# A minibinder against an acidobacterial STAS domain

The target is a STAS domain-containing protein from Acidobacteriota, and the sequence used may represent just one domain of it. The binding site is a largely helical surface in its C-terminal half, where hydrophobic side chains lie among serines and glutamates.

Target sequence: MGARADPAPDGRGGDHLPPRLDQDPHDPADGRSVTVETFELSIALRQGELAVLEVAGYINNEGGEAIAREAGTLLDAGCRTLLLDLHATRIINSIGISLLLEVLERTIEVKGTLAFCCLTPSIAKTFQIMGLAQYTRIFPDRASALAELAQVR

The binder is a 66-residue miniprotein that presents a helix and part of a β-sheet to this surface.

Starting binder sequence: MRFIINISPGDERFFLRFERFYLRLREDDPNVRVELERDDGDETRRLRFIRRRDGEEEELVFTLER

Folding the sequences together gives this model.
Amino acid sequence: MGARADPAPDGRGGDHLPPRLDQDPHDPADGRSVTVETFELSIALRQGELAVLEVAGYINNEGGEAIAREAGTLLDAGCRTLLLDLHATRIINSIGISLLLEVLERTIEVKGTLAFCCLTPSIAKTFQIMGLAQYTRIFPDRASALAELAQVR
Amino acid sequence: MRFIINISPGDERFFLRFERFYLRLREDDPNVRVELERDDGDETRRLRFIRRRDGEEEELVFTLER
Repeated sequence: MGARADPAPDGRGGDHLPPRLDQDPHDPADGRSVTVETFELSIALRQGELAVLEVAGYINNEGGEAIAREAGTLLDAGCRTLLLDLHATRIINSIGISLLLEVLERTIEVKGTLAFCCLTPSIAKTFQIMGLAQYTRIFPDRASALAELAQVR
Repeated sequence: MRFIINISPGDERFFLRFERFYLRLREDDPNVRVELERDDGDETRRLRFIRRRDGEEEELVFTLER
């Protein structure tokens, strides 16, 4: 399952797809029976002016705010290259994307670099169509990203 | 091709973030345009990114649902 940027939800709309048809809208928080609904964000690596943020879960309003807050803290502390590793993120909604645009603008303000790795094809296509891909670096995996980004500090 | 992303009601900073990005993008890339649309007589609002590449147009639509 790719990023949620493509599918149109049936019935509910908003930040997640509707659950099964037998689930009453009364309990909308349970969207999928087999997916992890928690969001986690960690600094996987700090090396010079490079930071790697590992993102797991749904990049929605709450996830996007967490990313933007952590990115801001890192940039304020002197970080200039931010790599967001999305290997554990399959879904991003429009609010999450808007918060990544905030991260991008902050990164541009300090003449830094925003990069992504491990994007699903759907998320990568979304970034390409909207033009985000032309202001960022996109890598297939963390290893290829580090091989290039660690030498630019 | 059309990709639709639903917007949670009440995030009014959403459009400001996209507007800021659009103003930068418009200066840098004439092959991308961004349009804000309302459906006639409808509360739904849409933000459309339209990209032309190699004679092909692709479209990404963000919609605000009721």

All structures are computed, and every gain, loss or retention of binding is a prediction rather than a measurement. Each round introduces one or more mutations into the parent, the best binder so far, and is compared with it.

## The sheet and the charged side of the helix

In round 1, F49I/L60N is predicted to be harmful. The parent's Phe49, on the third strand, rests on target Met130, while its Leu60, on the fourth, covers target Thr126, Ile129 and Met130. The variant cannot be placed reliably. Losing a ring and putting a polar amide against this mostly nonpolar patch could both contribute.

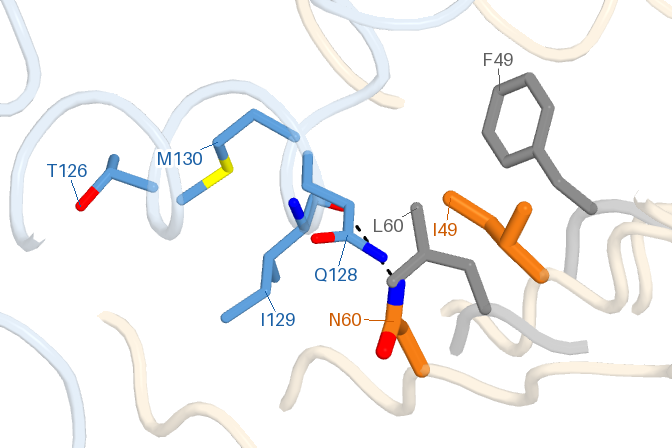
F49I/L60N near target Thr126, Gln128, Ile129 and Met130, with old side chains in gray, new ones in orange and target residues in blue. The close-ups each come from a single predicted structure, whose polar contacts are dashed; some don't hold up in repeat predictions, and the text doesn't count them.

Round 2 tests R17K/R20H, and the predicted effect is strongly harmful. In the parent's helix, Arg17 hydrogen-bonds to target Ser98, touches Leu99 and forms a salt bridge with Glu102, while Arg20 lies against target Glu105. No dependable complex emerges. Lysine keeps the charge but lacks arginine's broad hydrogen-bonding group, and histidine is shorter and mostly neutral, so either may suit this acidic stretch less well.

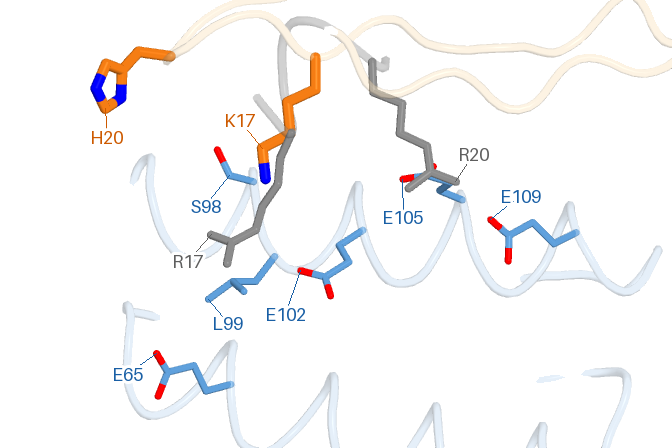
R17K/R20H beside target Ser98, Leu99, Glu102 and Glu105.

## The helix near target Met130 and Tyr135

Y22F, in round 3, is predicted to be very helpful. Binder Tyr22 has no persistent contact with the target, whereas Phe22 packs against target Met130. The binder shifts: its Phe14 gains a backbone hydrogen bond to target Ser98 and contact with Leu99, and its Arg17 reaches target Leu101. Binder residues 5, 6 and 14 give up contacts with target Ser94. Removing the hydroxyl plausibly lets the ring settle into nonpolar surroundings and reseats the helix. This variant becomes the parent.

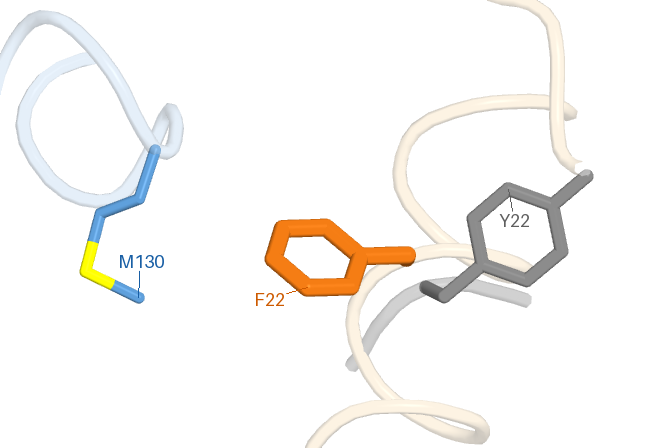
Y22F next to target Met130.

For L25W in round 4, the prediction is strongly harmful. The parent's Leu25, late in the helix, packs against target Gln134 and Tyr135. With tryptophan the binding mode is uncertain, perhaps because the indole is too bulky for the space.

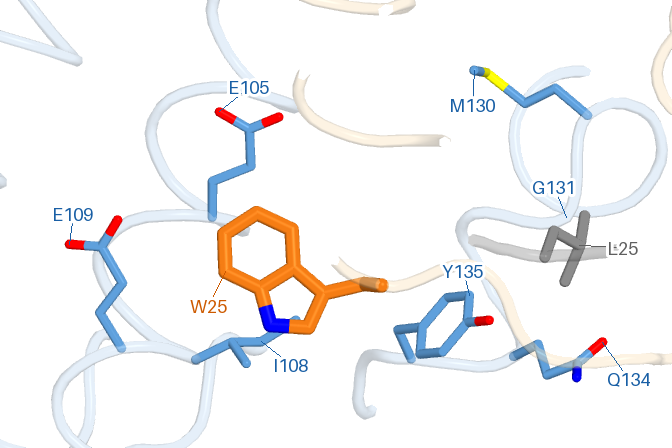
L25W, laid onto the parent's pose, near target Met130, Gly131, Gln134 and Tyr135.

Round 5 introduces D28E, which is predicted to be very harmful. Like the parent's Asp28, Glu28 both hydrogen-bonds to and packs against target Tyr135. The binder moves, however, gaining contacts with target Ser94 and Ser98 while its Phe3 leaves target Ile129. The extra methylene may preserve the bond only by displacing the binder, although the contacts do not readily explain so large a penalty.

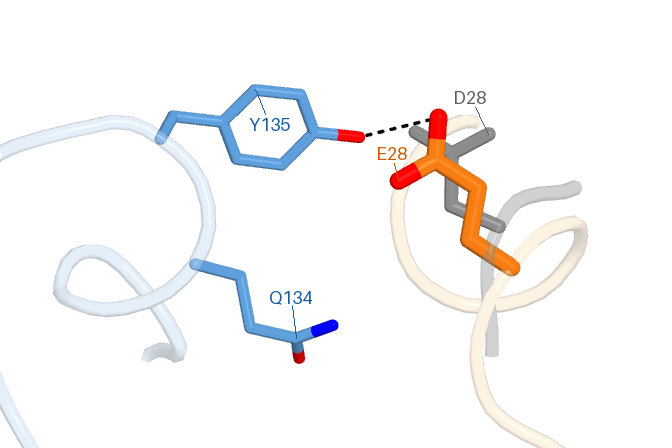
D28E beside target Gln134 and Tyr135.

In round 6, L25K is predicted to be strongly harmful. Lys25 makes no lasting contact in place of leucine's packing on target Gln134 and Tyr135. The pose changes, adding contacts with target Ser94, Ile95 and Lys125, but binder Phe21 leaves target Gly131 and binder Arg51 and Arg53 leave target Gln128. Taken with the tryptophan result, this suggests that position 25 needs a nonpolar side chain of moderate size.

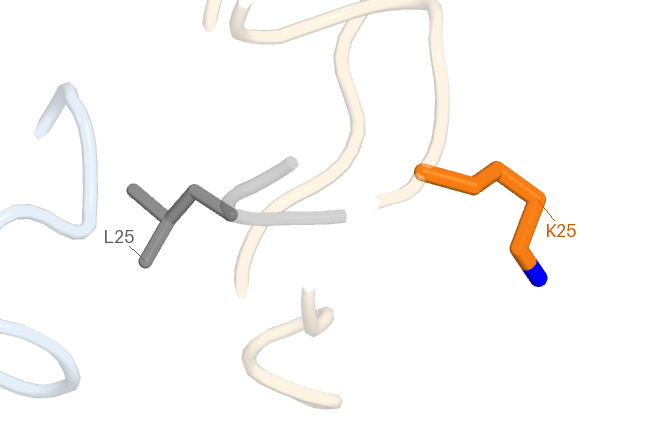
L25K, with the parent laid onto the new pose and no target residue near enough to draw.

The round 7 pair, L25A/D28Y, is predicted to be highly harmful. Both parent residues touch target Tyr135, and the variant has no well-defined position on the target. Alanine removes most of the packing surface and tyrosine replaces a short carboxylate with a large ring, but their effects cannot be separated.

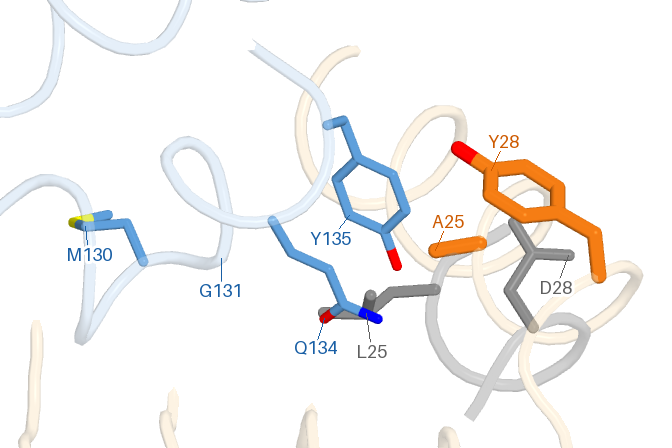
L25A/D28Y near target Met130, Gly131, Gln134 and Tyr135.

## Polar contacts and the middle of the helix

R17E is predicted in round 8 to be very harmful. The parent's Arg17 hydrogen-bonds to target Ser98, lies along Leu101 and pairs with Glu102. The variant yields no trustworthy pose. Glutamate probably turns attraction to target Glu102 into repulsion, and since the lysine-containing pair also fared poorly, arginine's shape may matter along with its charge.

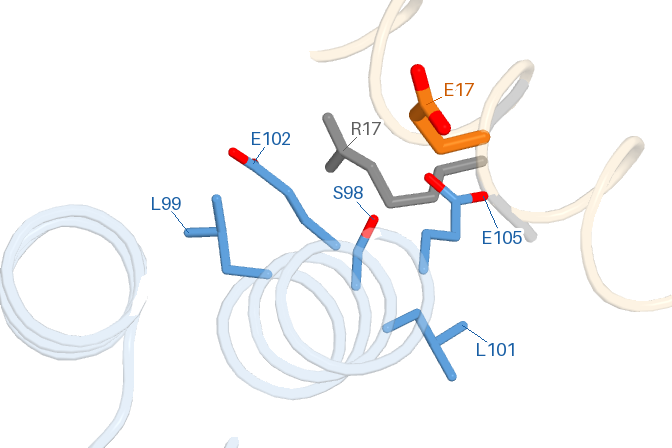
R17E, laid onto the parent's pose, near target Ser98, Leu101, Glu102 and Glu105.

Round 9 makes R51H, predicted to be harmless, with no clear gain. Arg51, on the binder's third strand, hydrogen-bonds to the backbone of target Gln128, whereas His51 only grazes target Ile129. Elsewhere, binder Asp11 gains contact with target Ile95. The hydrogen bond appears dispensable, and the parent is retained.

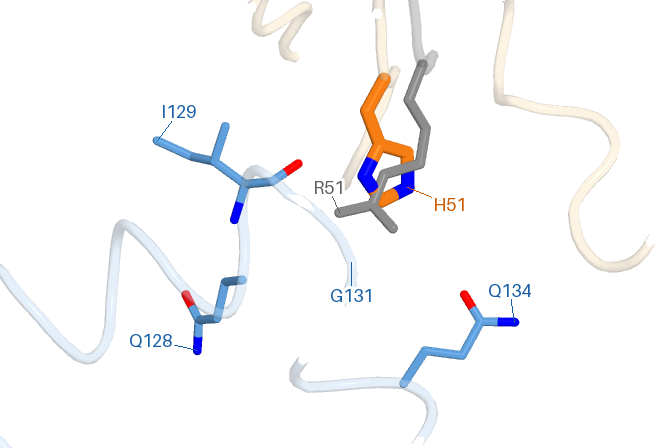
R51H near target Gln128, Ile129, Gly131 and Gln134.

In round 10, F18I has a strongly harmful predicted effect. Binder Phe18 spans target Ser94, Ile97, Ser98, Leu101 and Met130, but Ile18 touches only Ser98. Hydrophobicity alone seems insufficient: the shorter, β-branched side chain lacks the reach with which the ring bridges separate target helices.

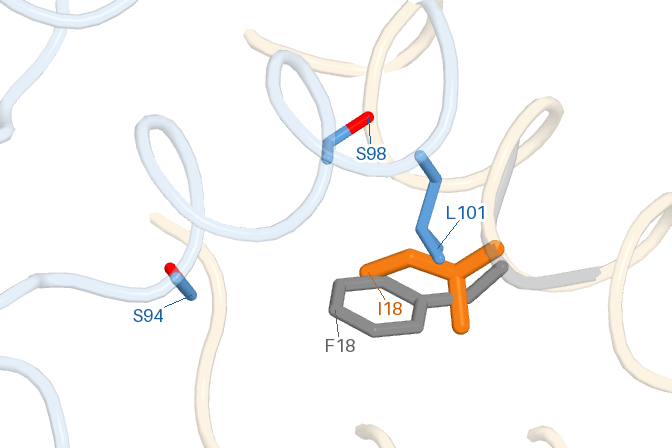
F18I, with the parent laid onto the new pose, beside target Ser94, Ser98 and Leu101.

## The first strand and the start of the helix

I7L, the mutation in round 11, is predicted to be helpful. On the binder's first strand, Ile7 brushes target Ser94, and Leu7 lightly touches both Ser94 and Ile95. Binder Asp11 gains packing on target Ile95 and binder Phe62 on target Met130, while binder Phe21 and Phe22 lose target Leu104 and Met130, respectively. Such faint direct contact explains little, and the benefit may come from small packing adjustments. The mutation is carried forward.

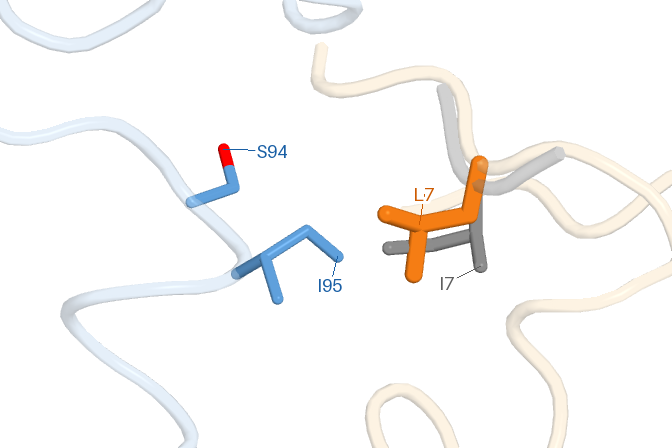
I7L, with the parent laid onto the new pose, near target Ser94 and Ile95.

Round 12 brings F14N, which is predicted to be harmful. The parent's Phe14 covers target Ile95, Ser98 and Leu99 and makes a backbone hydrogen bond to Ser98. Asn14 still touches Ile95 and hydrogen-bonds to Ser98, but misses Leu99. The binder shifts, making some new contacts but losing others, including the salt bridge from its Arg13 to target Glu65. A small amide probably covers this patch too poorly.

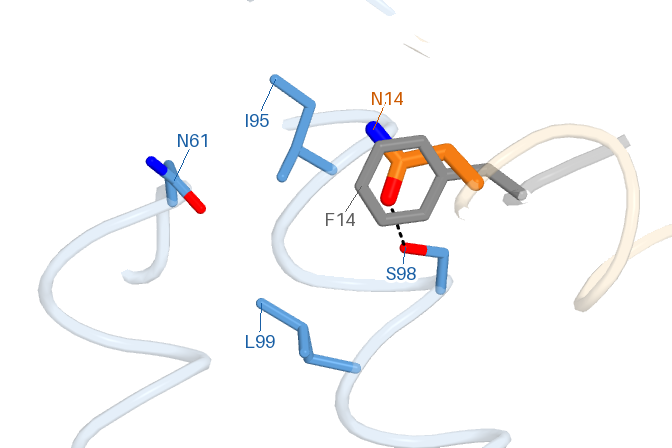
F14N near target Asn61, Ile95, Ser98 and Leu99.

In round 13, I4E/F14H is predicted to be helpful. Neither isoleucine nor glutamate at binder position 4 makes steady contact with the target. His14 retains phenylalanine's packing on target Ile95, Ser98 and Leu99 and hydrogen-bonds to Ser98. Imidazole may combine the coverage of a ring with useful polarity, but neither mutation is tested alone, so the credit belongs to the pair. Both enter the parent.

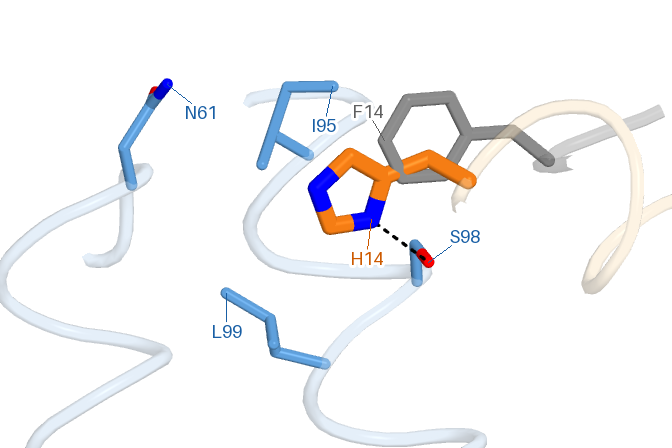
F14H near target Asn61, Ile95, Ser98 and Leu99.

## The surface around target Ile129 and Met130

L60V in round 14 is predicted to be harmless. Binder Leu60 touches target Ile129 and Met130, while Val60 keeps only Met130. Binder Ile5 picks up target Ser94 and Met130, and binder Arg53 reaches target Gln128, which may offset the loss. With no net advantage, the parent stands.

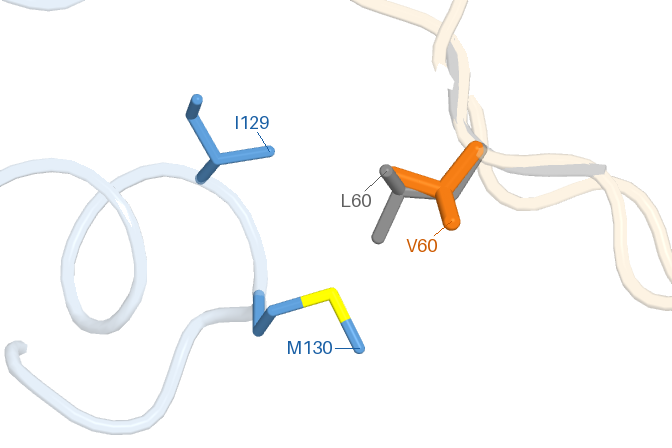
L60V, with the parent laid onto the new pose, beside target Ile129 and Met130.

Round 15 examines F21H, for which the prediction is harmless. Phe21, in the binder's helix, packs against target Leu101, Gly131 and Tyr135. His21 keeps Leu101 and Tyr135, loses Gly131 and adds a hydrogen bond to the backbone of target Met130. The exchange of packing for a polar contact appears roughly even, and it is not adopted.

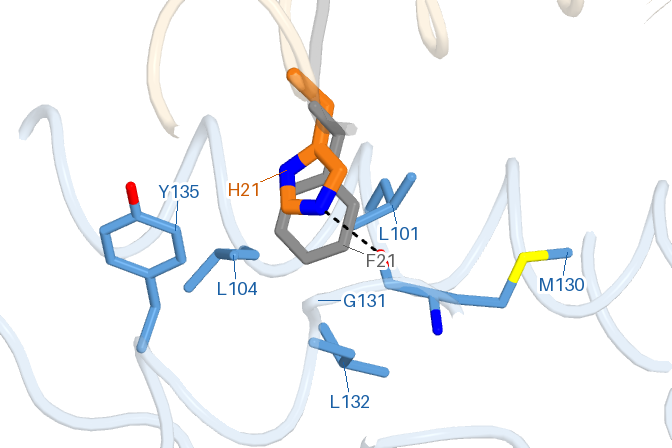
F21H among target Leu101, Leu104, Met130, Gly131, Leu132 and Tyr135.

Combined in round 16, F21H/L60V is predicted to be harmless. Each new side chain makes the contacts it made alone. Binder Arg24 and Leu25 add backbone hydrogen bonds to target Tyr135 and binder Ile5 meets target Ser94, while binder Asp11 leaves target Ile95. These rearrangements bring no evident benefit, so the parent is unchanged.

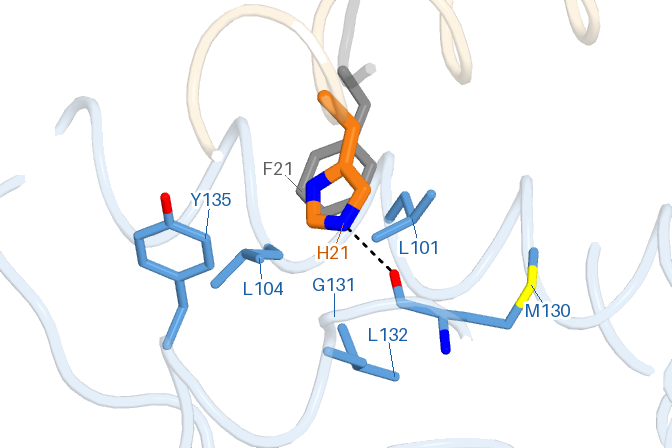
F21H in the double variant, near target Leu101, Met130, Gly131 and Tyr135.

D11E/F21H, in round 17, has a harmless predicted effect. In the binder loop before the helix, Glu11 touches target Ile95 just as Asp11 does. His21 again trades target Gly131 for the bond to the Met130 backbone, and binder Phe18 loses target Ile97. The loop seems to accommodate either acid, and neither mutation is kept.

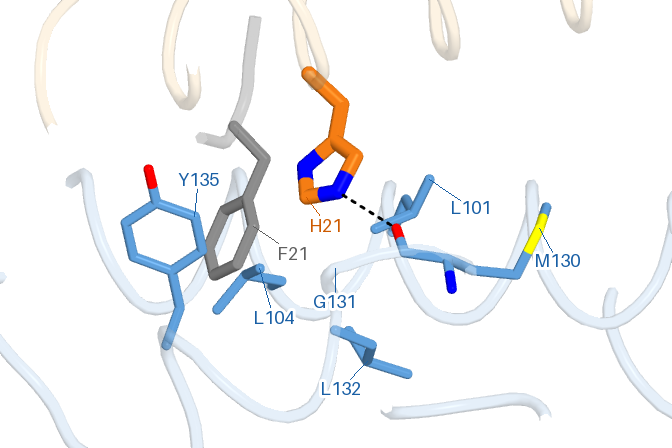
F21H in the variant also carrying D11E, near target Leu101, Met130, Gly131 and Tyr135.

In round 18, R53V/L60V is predicted to be harmless. On the binder's third strand, Val53 packs against target Gln128, where Arg53 has no stable contact, and Val60 again gives up target Ile129. Binder Ile5, Phe49 and Glu58 gain target Ser94, Met130 and Ile129, respectively. Packing across the sheet seems to be redistributed without being improved, and the parent remains.

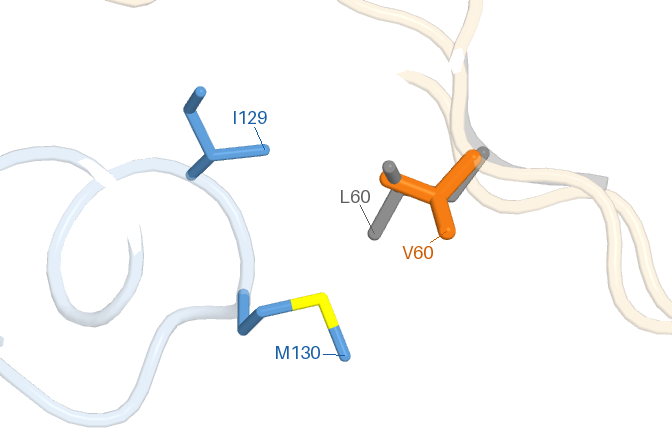
L60V beside target Ile129 and Met130.

Round 19 tests F3Y/E58V, and the pair is predicted to be harmless. Binder Tyr3 keeps the contact of Phe3 with target Ile129 and also reaches Leu17 and Leu21 near the target's N-terminus. Binder Val58, like Glu58, only skims target Ile129. The added contacts may be too peripheral to matter, and the pair is not carried forward.

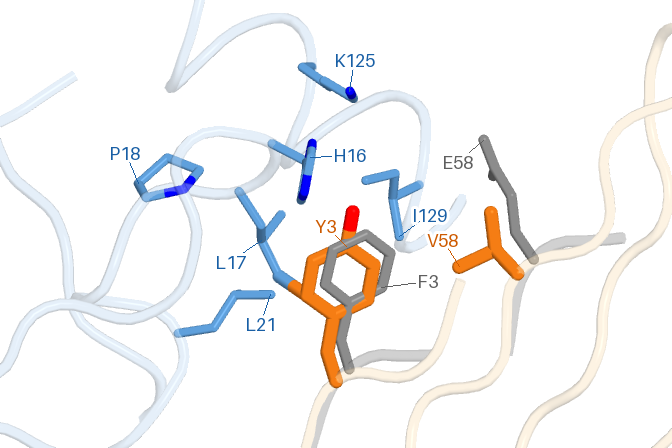
F3Y/E58V near target Leu17, Leu21, Lys125 and Ile129.

## The interface as a whole

The best design is the round 13 variant, which carries I4E/I7L/F14H/Y22F. It is predicted to bind much better than the starting binder, and its interface is modelled with confidence.

Final binder sequence: MRFEINLSPGDERHFLRFERFFLRLREDDPNVRVELERDDGDETRRLRFIRRRDGEEEELVFTLER

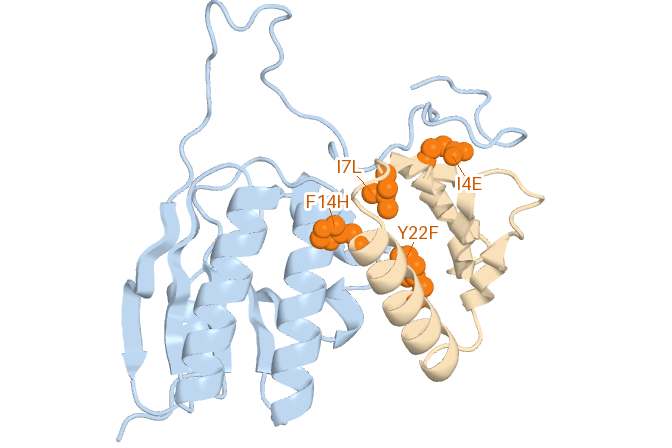
The final complex, with the target in pale blue, the binder in pale orange and side chains that differ from the start as orange spheres.

The predictions favor a binder whose helix carries the interface. They favor phenylalanine at binder position 18, bridging target Ile97, Leu101 and Met130, and phenylalanine over tyrosine at position 22, although its direct contact does not persist. Position 14 is best served by a ring over target Ile95, Ser98 and Leu99, with histidine favored in combination with binder Glu4. Position 21 accepts phenylalanine or histidine against target Leu101 and Tyr135.

Along the target's acidic edge, the favored design pairs binder Arg17 with Glu102, supported by binder Arg13 at Glu65 and binder Arg20 at Glu105. At target Tyr135, the predictions favor a medium-sized hydrophobe, Leu25, and a short acid, Asp28. The binder's sheet is more permissive: leucine is preferred to isoleucine at position 7, leucine or valine serves at 60, and the changes tried at 3, 51, 53 and 58 make little difference.

The predictions argue against an acid at binder position 17, replacing the rings at 14 and 18 with smaller side chains, bulk or charge at 25, and a longer acid at 28. The pairs R17K/R20H and F49I/L60N are also disfavored.